# Mutating a nanobody against a bacterial HEAT repeat protein

The target is a bacterial HEAT repeat domain-containing protein.

Target sequence: MQGELKEMIADFMQKGFLENMIDMFKHDTSLYSITGDLLRDERVRVRIGVAALLEELQKERPLEARLALTSLLPLLRDNNPAVRGDAAYLIATVGGREGLESLKPLLNDPEPQVAEIVRDILDEE

Starting nanobody, numbered sequentially along the chain: QLQLVESGGGLVQAGGSMRLSCAASRNINLYNMGWHRQAPGKQRELVAKIYYDVTDYADSVKGRFTISRDNTKNTVYLQMNSLKVEDTAVYYCAAAPLGGKPDYWGQGTQVTVSS

Structure prediction before any mutation:
């Protein structure tokens, strides 16, 4: 069930059904727990969809969007620097002060572009 | 901060071709890069964007425009073929982390298509 729901949501993101996803997350906040897995999907359009979704939900329901933080935090240690960079951006978007604090070690990330993304994020505050 | 500088604009006859370049001040591999344009009296609109191997185009330019990137030169290109007078606009390079809204913008380059 949860695996099938996650795949259905990923398929909707690939197809660009953003408004449907926003509505689903508003009605069931437990869905925030799958956002980390979706950000690691091999399909780039799914990862783009997760970002668009969380940006909109942060605007409309910021306290609920914070629930994504727990599923995103482990991605800061992912072997793939694209995943680490994407996670850092989304954690900054939805994670509040706790999210921003969690990014500080990535100022020393071995991938220079990840470190630069994090520095830009932290300099904005 | 990431800086973006467009070049390659100018005057071109309808039916012609033009290639725009966007030079980035540092590595852009992890950014979703895009071209937007603003015609006189109109709102700015997305033209094309590229993230890794995924490209997206506005319907009005599909088949005529091609976005590409050269990460070794920190540069994004927009190849514009079969140009129409309606393509006349200021073209802006933009960068966004992942699929978010663009956080960084260039100054723009004018493209004028004459009949």
């Amino acid at each position: 069930m949860q695996g099938e729901l996650k795949e259905m949501i990923a398929d909707f993101m690939q197809k660009g059904f953003l408004e449907n996803m926003i509505d689903m997350f508003k009605h069931d906040t437990s869905l925030y727990s799958i956002t980390g897995d979706l950000l690691r999907d091999e399909r780039v359009r799914v990862r783009i969809g997760v970002a668009a979704l969380l940006e909109e939900l942060q605007k409309e329901r910021p306290l609920e969007a914070r629930l994504a933080l727990t599923s995103l935090l482990p991605l800061l240690r992912d072997n793939n620097p694209a995943v680490r960079g994407d996670a850092a951006y989304l954690i900054a978007t939805v994670g509040g002060r706790e999210g921003l604090e969690s990014l500080k070690p990535l100022l020393n990330d071995p991938e220079p572009q990840v470190a630069e993304i994090v520095r830009d994020i932290l300099d904005e505050e | 901060q990431l800086q973006l500088v467009e070049s390659g604009g100018g005057l071109v006859q309808a039916g012609g071709s033009m290639r725009l370049s966007c030079a980035a001040s540092r590595n852009i591999n992890l950014y979703n890069m895009g071209w937007h344009r603003q015609a006189p009296g109109k709102q700015r609109e997305l033209v094309a964007k590229i993230y890794y191997d995924v490209t997206d185009y506005a319907d009005s330019v599909k088949g005529r425009f091609t976005i590409s990137r050269d990460n070794t030169k920190n540069t994004v290109y927009l190849q514009m073929n079969s140009l129409k007078v309606e393509d006349t606009a200021v073209y802006y390079c933009a960068a966004a982390p992942l699929g978010g809204k663009p956080d960084y913008w260039g100054q723009g380059t004018q493209v004028t298509v004459s009949s």

Every structure and every effect on binding described here is predicted by computation rather than measured.

## Round 1: Y31A, V54L, Y104F

Together, the binder mutations Y31A, V54L and Y104F are predicted to weaken binding greatly. In the starting design, which remains the baseline, Val54 in CDR2 rests against the target's Val44 and Arg45, Tyr104 in CDR3 hydrogen-bonds to target Asp120, and Tyr31 in CDR1 only grazes the surface. Phenylalanine lacks tyrosine's hydrogen-bonding hydroxyl, a possible cost, but the variant cannot be placed reliably, so its contacts are unknown.

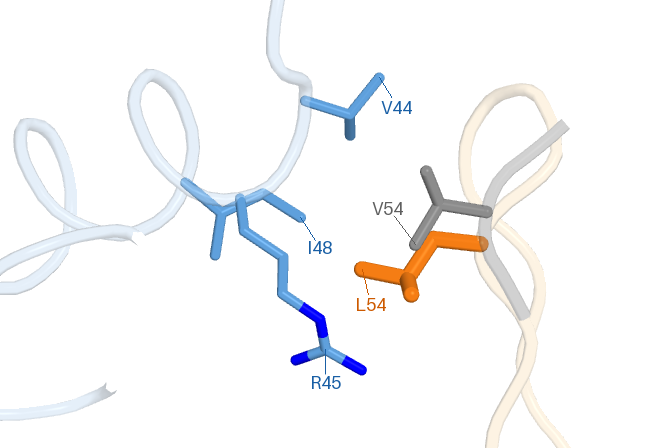
V54L, with the old side chain in gray, the new one in orange and target Val44, Arg45 and Ile48 in blue. Each close-up shows one of several predicted models, with close polar atoms joined by dashes; the discussion ignores those that don't recur across predictions.

## Round 2: N32Y, D53Y, D56T

The calculation strongly disfavors N32Y, D53Y and D56T. Threonine cannot reproduce the salt bridge between binder Asp56 and target Arg45. The tyrosines add bulk where the binder makes little contact: Asn32 has no steady partner, and Asp53 just brushes target Val44. No dependable complex emerges to show whether lost charge or added size matters more.

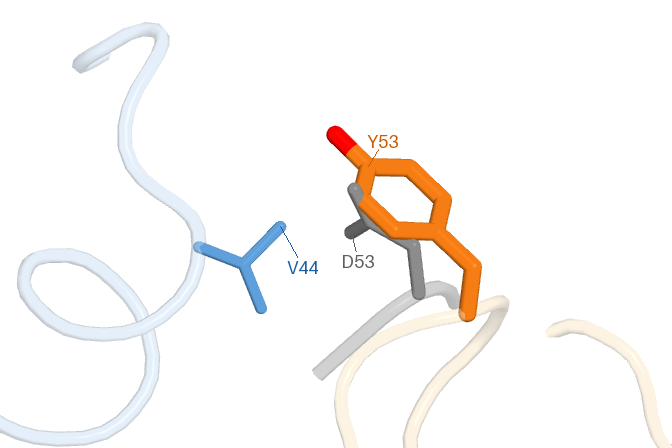
D53Y near target Val44, with the variant overlaid on the baseline pose.

## Round 3: L30A, N32D

With L30A and N32D, the nanobody is expected to be a much weaker binder. Its Leu30, in CDR1, nestles against target Ala82, Gln113 and Ile117, and its backbone hydrogen-bonds to Gln113. Alanine would cover less of this partly nonpolar patch, while Asp32 adds a charge with no evident partner. Both explanations are inferences, as the variant's placement is uncertain.

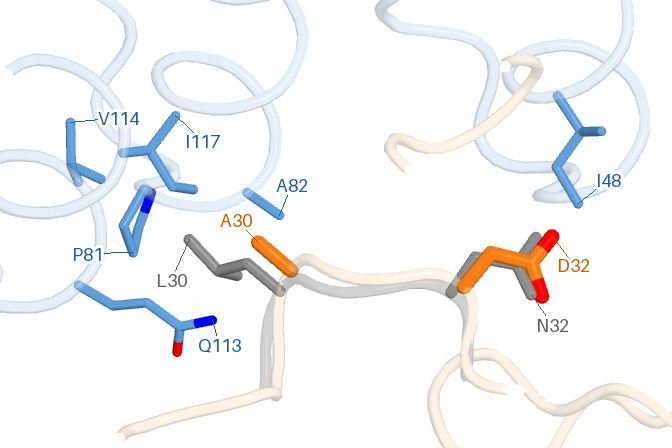
L30A and N32D overlaid on the baseline pose, with target Ile48, Ala82, Gln113 and Ile117.

## Round 4: Y31R, Y51L, Y52I

Combining Y31R, Y51L and Y52I is predicted to impair binding severely. The baseline's Tyr51 lies against target Val44 and Ile48 and also hydrogen-bonds to Asp86, a double role that leucine cannot fill. Binder Tyr52 touches target Ala82, whereas Tyr31 has little contact to lose. Without a trustworthy model of the variant, the three effects remain entangled.

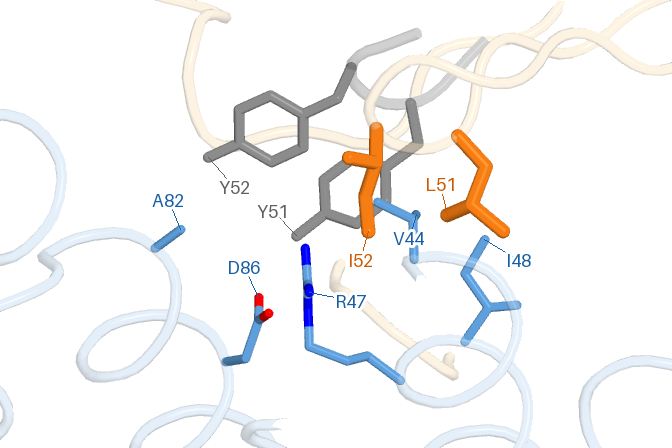
Y52I and Y51L overlaid on the baseline pose, with target Val44, Ile48, Ala82 and Asp86.

## Round 5: Y51V, L98N

Y51V with L98N is heavily disfavored by the calculation, and no clear binding orientation results. Valine has neither the reach nor the hydroxyl of binder Tyr51. In CDR3, Leu98 normally meets target Ala51, Asp86 and Leu90, and a polar asparagine probably suits the two nonpolar partners poorly.

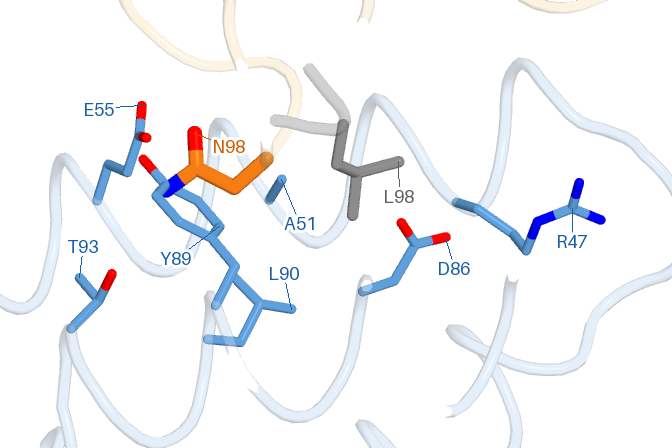
L98N overlaid on the baseline pose, among target Ala51, Asp86, Tyr89 and Leu90.

## Round 6: I28M, Y51F, Y104L

I28M, Y51F and Y104L yield what is expected to be a far weaker binder. The binder's Ile28 only skims target Gln113, but its Tyr51 and Tyr104 hydrogen-bond to target Asp86 and Asp120, respectively. Neither replacement side chain can donate to a carboxylate, which may explain the result, although the modelled complex is too uncertain to confirm it.

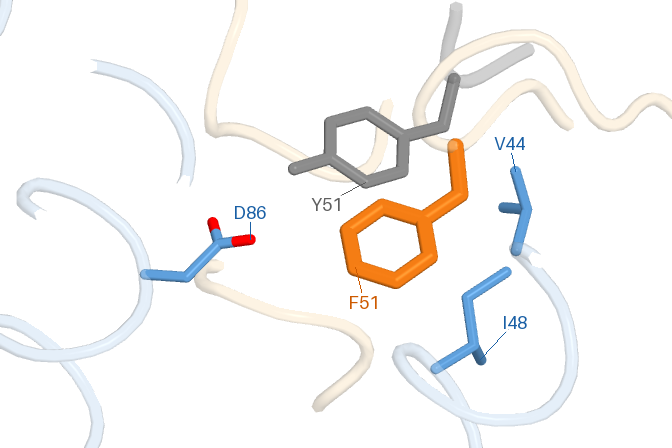
Y51F beside target Val44, Ile48 and Asp86.

## Round 7: L30D, Y31M, L98H

The set L30D, Y31M and L98H is predicted to weaken binding sharply. Besides altering the lightly engaged Tyr31, it replaces two interface leucines, one against target Ala82 and Ile117, the other against target Ala51 and Leu90. Burying aspartate or histidine there would probably cost favorable interactions with water. The variant's own contacts are unresolved.

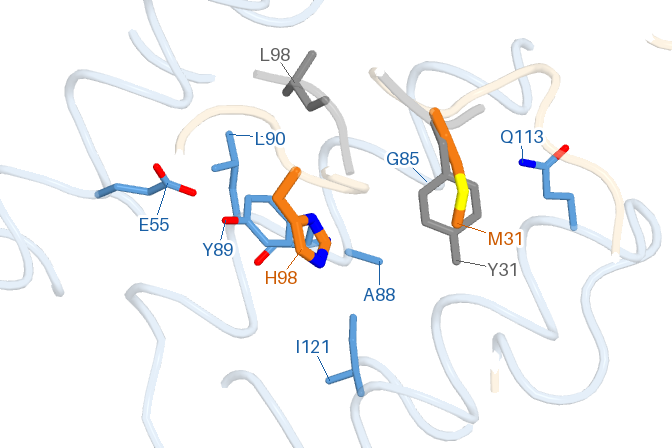
L98H and Y31M overlaid on the baseline pose, with target Glu55, Tyr89, Leu90 and Gln113.

## Round 8: I28N, Y31E, D56W

I28N, Y31E and D56W are jointly predicted to impair binding greatly, and the starting design stays the baseline. Binder positions 28 and 31 make only glancing contacts, but Glu31 could be repelled by target Asp120, and Trp56 gives up the charge that pairs with target Arg45. No reliable structure is available to test this electrostatic reading.

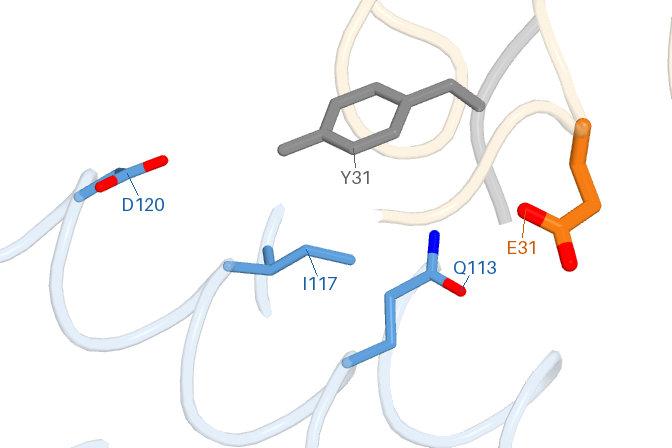
Y31E overlaid on the baseline pose, near target Gln113, Ile117 and Asp120.

## Round 9: P97F, L98I, G99N

The CDR3 mutations P97F, L98I and G99N are predicted to strengthen binding, and all enter the baseline. Where Pro97 touches only target Tyr89, Phe97 also reaches Ile117 and Ile121. Ile98 keeps target Ala51 and Asp86, releases Leu90, and gains Arg47, Ile48 and Tyr89. Asn99 replaces a scarcely engaged glycine and hydrogen-bonds to target Glu55 and Tyr89.

Fuller coverage of the target's helices, by both nonpolar and polar groups, plausibly explains the gain, though no single mutation can be credited.

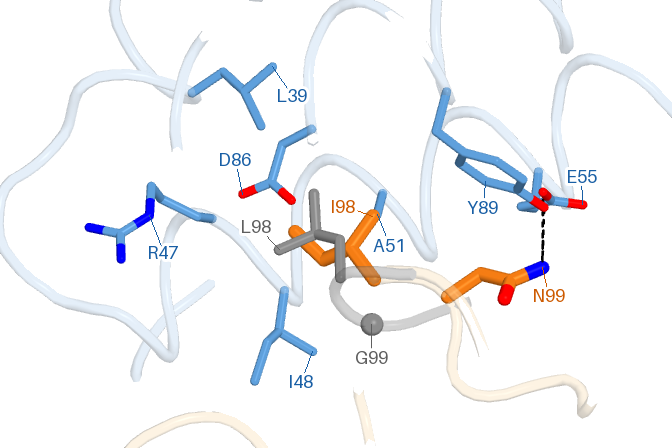
L98I and G99N among target Arg47, Ile48, Ala51, Glu55, Asp86 and Tyr89.

## Round 10: F97Y, D103K

The calculation favors F97Y with D103K, and both are carried forward. Binder Asp103 sits near the similarly charged target Glu124, whereas Lys103 lies against that glutamate and forms a salt bridge. Tyr97 keeps the partners of Phe97. Turning repulsion into attraction is a likely benefit, but it is not tested alone.

Nearby, binder Asn99 exchanges its hydrogen bonds and its Tyr89 contact for contacts with target Ile48 and Ala52, while the backbone of binder Gly100 bonds to target Glu55.

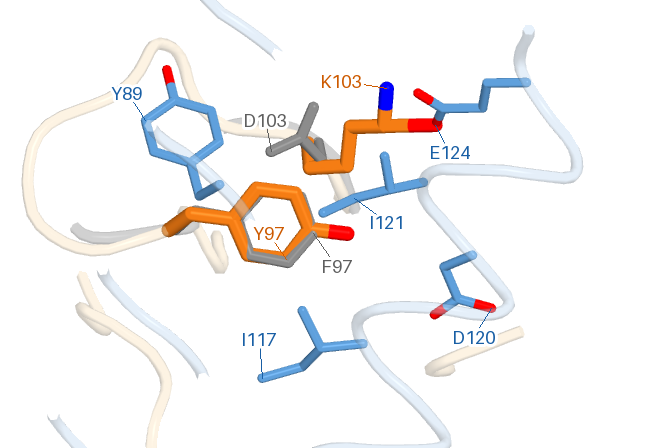
F97Y and D103K with target Tyr89, Ile117, Ile121 and Glu124.

## Round 11: N27Y, L30N, G100F

Adding N27Y, L30N and G100F is expected to make a much weaker binder. Tyr27 retains target Gln113 and adds Pro112, and Asn30 keeps leucine's partners while hydrogen-bonding to the backbone of target Ala82. Phe100, however, finds no steady partner and loses glycine's backbone bond to target Glu55. That loss, or a polar amide where leucine covered nonpolar surface, may outweigh the added contacts.

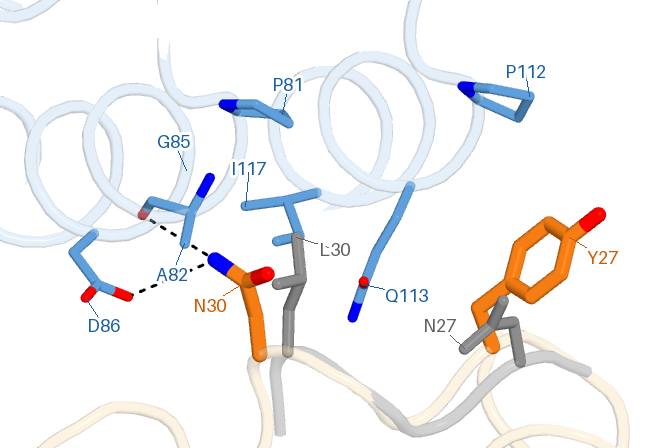
L30N and N27Y with target Ala82, Pro112, Gln113 and Ile117.

## Round 12: Y51N, Y97A, I98L

Y51N, Y97A and I98L are strongly disfavored by the calculation, which cannot position the variant with confidence. Two binder rings disappear, one from target Val44 and Ile48, the other from target Tyr89, Ile117 and Ile121. The small replacements probably leave those surfaces uncovered, while leucine alters the branching at the well-connected position 98.

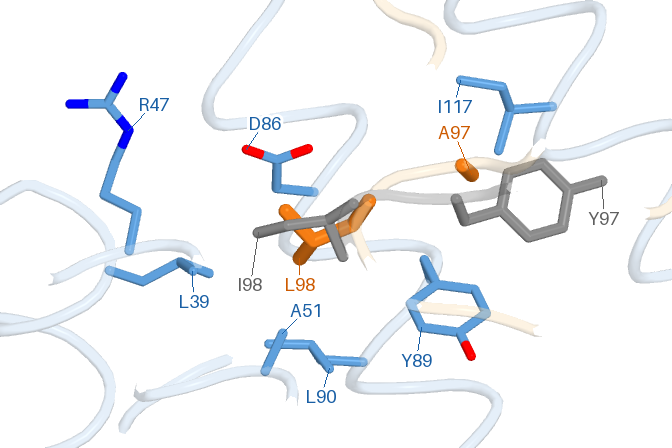
I98L and Y97A with target Ala51, Asp86, Tyr89 and Ile117.

## Round 13: L30N, V54I, K103G

Binding is predicted to weaken greatly with L30N, V54I and K103G. Glycine cannot keep the salt bridge to target Glu124, Asn30 again removes a hydrophobic side chain, and Ile54 adds bulk where valine already meets target Val44 and Ile48. Any of these could contribute, since the variant's binding geometry is undetermined.

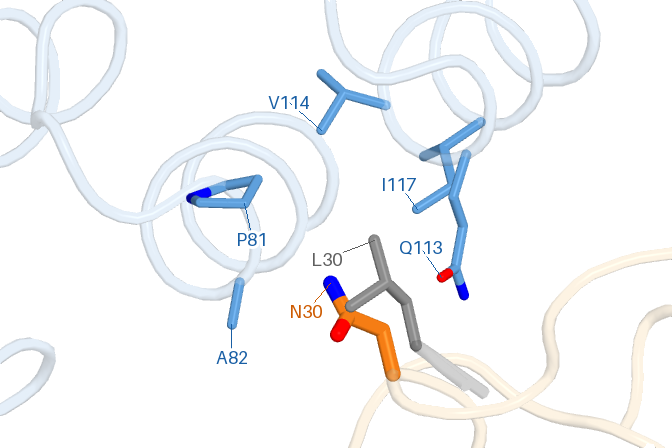
L30N beside target Pro81, Ala82, Gln113 and Ile117.

## Round 14: I28T, I98L

The variant with I28T and I98L is expected to be a weaker binder. Thr28, like isoleucine, hardly engages target Gln113. Leu98 regains target Leu90 but loses Arg47 and Ile48, suggesting that isoleucine's branching fits better despite their identical composition. Contacts also shift in CDR1, where Arg26 loses its salt bridge to target Asp120, so position 98 may not be the whole cause.

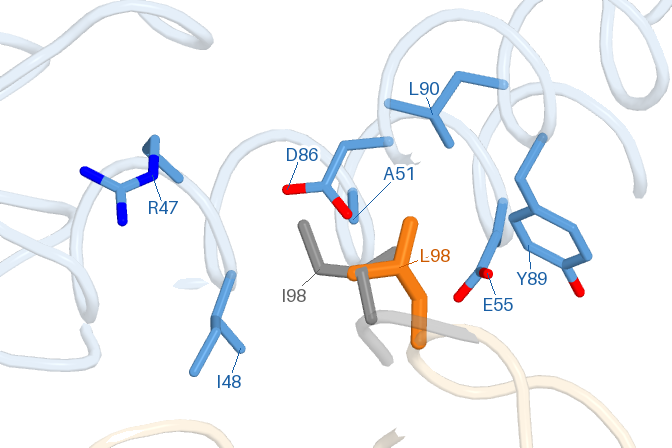
I98L among target Arg47, Ile48, Ala51, Asp86, Tyr89 and Leu90.

## Round 15: N29G, I98P

Pairing N29G with I98P is predicted to impair binding severely. Gly29 gains a backbone hydrogen bond to target Gln113, but Pro98 holds only target Asp86 and Tyr89, giving up Arg47, Ile48 and Ala51. The binder's Tyr97 also leaves target Ile117. Proline's compact ring and constrained backbone may unsettle CDR3, even though Asn99 recovers hydrogen bonds.

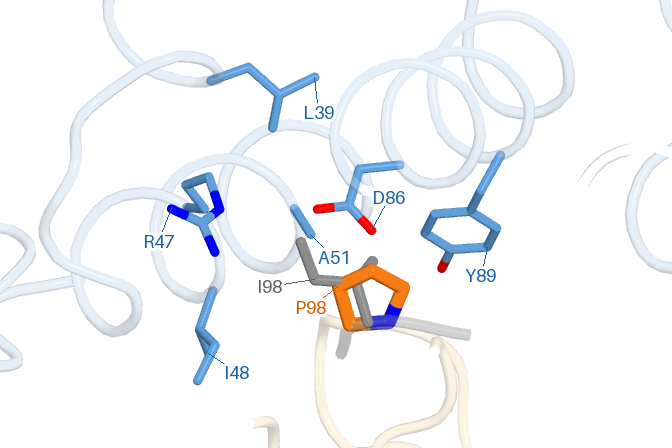
I98P with target Arg47, Ile48, Ala51, Asp86 and Tyr89.

## Round 16: Y31R, N32L, Y52P

The calculation disfavors Y31R, N32L and Y52P by a wide margin. In the baseline, Tyr52 now leans on target Val44, while Tyr31 and Asn32 offer little direct contact. Proline might distort CDR2, or Leu32 might disturb CDR1, but the variant has no credible placement and the contacts do not settle the cause.

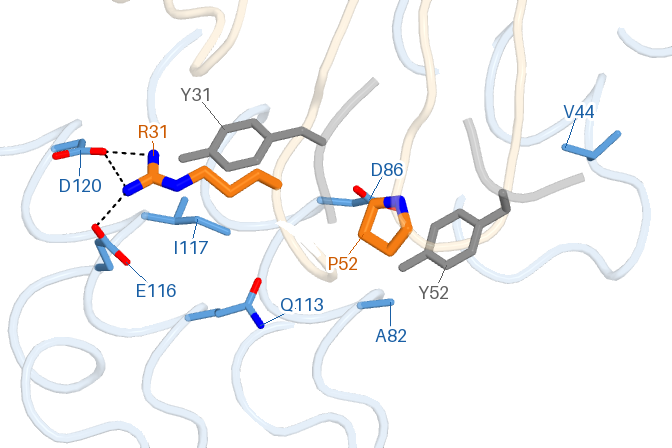
Y31R and Y52P with target Val44, Ala82, Gln113 and Asp120.

## Round 17: I28Q, V54D

A far weaker binder is expected from I28Q and V54D. Asp54 loses valine's contacts with target Val44 and Ile48, consistent with a charge being unwelcome on nonpolar surface. The nanobody shifts, and Gln28 meets target Ala82 where isoleucine had grazed Gln113. Binder Arg26 loses its salt bridge to target Asp120, and binder Asn27 parts from target Gln113.

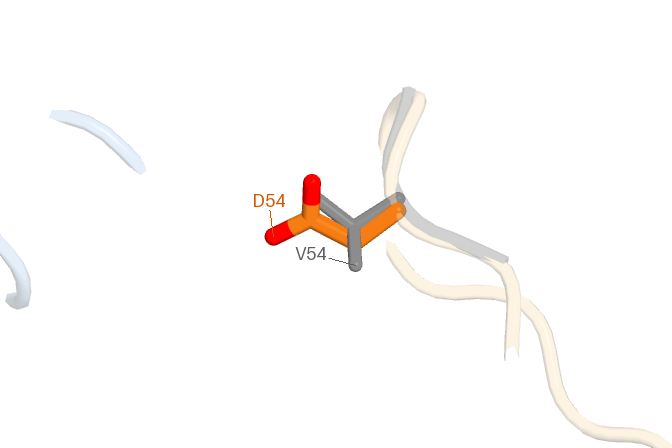
V54D with the old binder overlaid on the new pose, where no target residue is close enough to draw.

## Round 18: Y31R, Y52L, G100A

Y31R, Y52L and G100A are predicted to improve binding, and the variant becomes the baseline. Arg31 turns a marginal contact into a salt bridge with target Asp120, and Leu52 preserves the contact with target Val44. Ala100 loses the backbone bond to target Glu55, which binder Asn99 now hydrogen-bonds instead. Binder Tyr97 gains a hydrogen bond to target Glu124 as Tyr104 loses its own to Asp120.

The salt bridge is an attractive explanation, but Y31R also appears in disfavored rounds 4 and 16, so the accompanying mutations evidently matter.

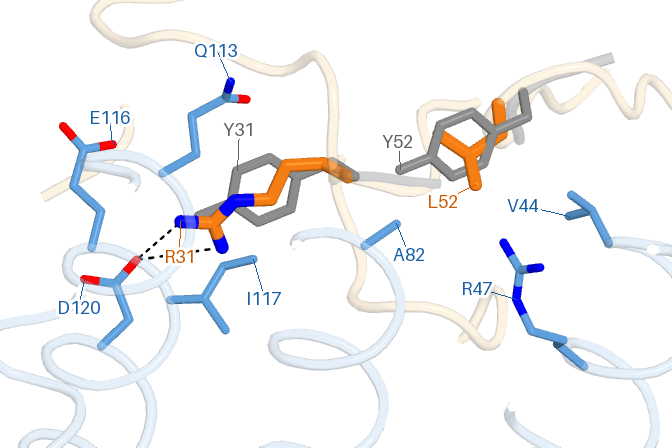
Y52L and Y31R with target Val44, Gln113, Ile117 and Asp120.

## Round 19: Y51F, L52F, Y97L

Introducing Y51F, L52F and Y97L is predicted to weaken binding. Nonpolar contacts largely survive: Phe51 keeps target Val44 and Ile48, Phe52 adds target Ala82, and Leu97 retains target Tyr89, Ile117 and Ile121. The tyrosines' hydrogen bonds to target Asp86 and Glu124 vanish, as do the salt bridge from binder Arg26 and the bond from binder Asn99 to target Glu55. Packing alone apparently cannot replace these polar interactions.

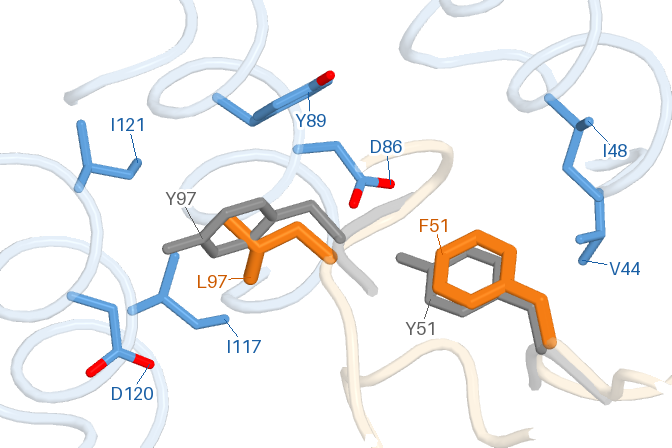
Y97L and Y51F with target Val44, Ile48, Asp86, Tyr89, Ile117 and Ile121.

## The final design: Y31R, Y52L, P97Y, L98I, G99N, G100A, D103K

The best design comes from round 18 and incorporates rounds 9 and 10. It is expected to be a much stronger binder than the starting nanobody, and its interface is modelled with confidence.

Final sequence: QLQLVESGGGLVQAGGSMRLSCAASRNINLRNMGWHRQAPGKQRELVAKIYLDVTDYADSVKGRFTISRDNTKNTVYLQMNSLKVEDTAVYYCAAAYINAKPKYWGQGTQVTVSS

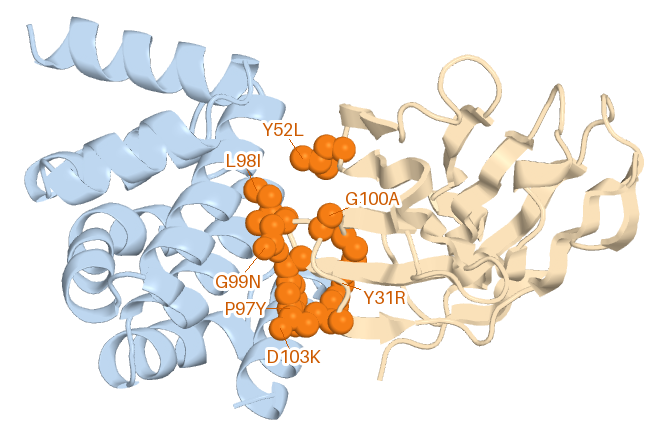
The final complex, with the target pale blue, the binder pale orange and side chains that differ from the start as orange spheres.

## What this target wants from a binder

The predictions favor hydrophobic contact from all three loops. In CDR1, Leu30 covers target Pro81, Ala82 and Ile117. In CDR2, Tyr51, Leu52 and Val54 share the patch around target Val44 and Ile48. In CDR3, an aromatic residue at 97 spans target Tyr89, Ile117 and Ile121, while isoleucine at 98 reaches from target Arg47 to Tyr89.

They also favor complementary partners for the target's charges. Binder Arg26 and Arg31 pair with Asp120, and binder Asp56 pairs with Arg45. The binder's Tyr51 hydrogen-bonds to Asp86, its Asn99 to Glu55, and its Tyr97 and Tyr104 to Glu124. Lysine appears preferable to aspartate at binder position 103, although its salt bridge is not among the final contacts.

Disfavored designs shrink Leu30 or make it polar, charge position 54, strip the hydroxyl from Tyr51, neutralize Asp56, or put proline or a polar residue at 98. Because every round combines mutations, these preferences are inferred from patterns across the predictions.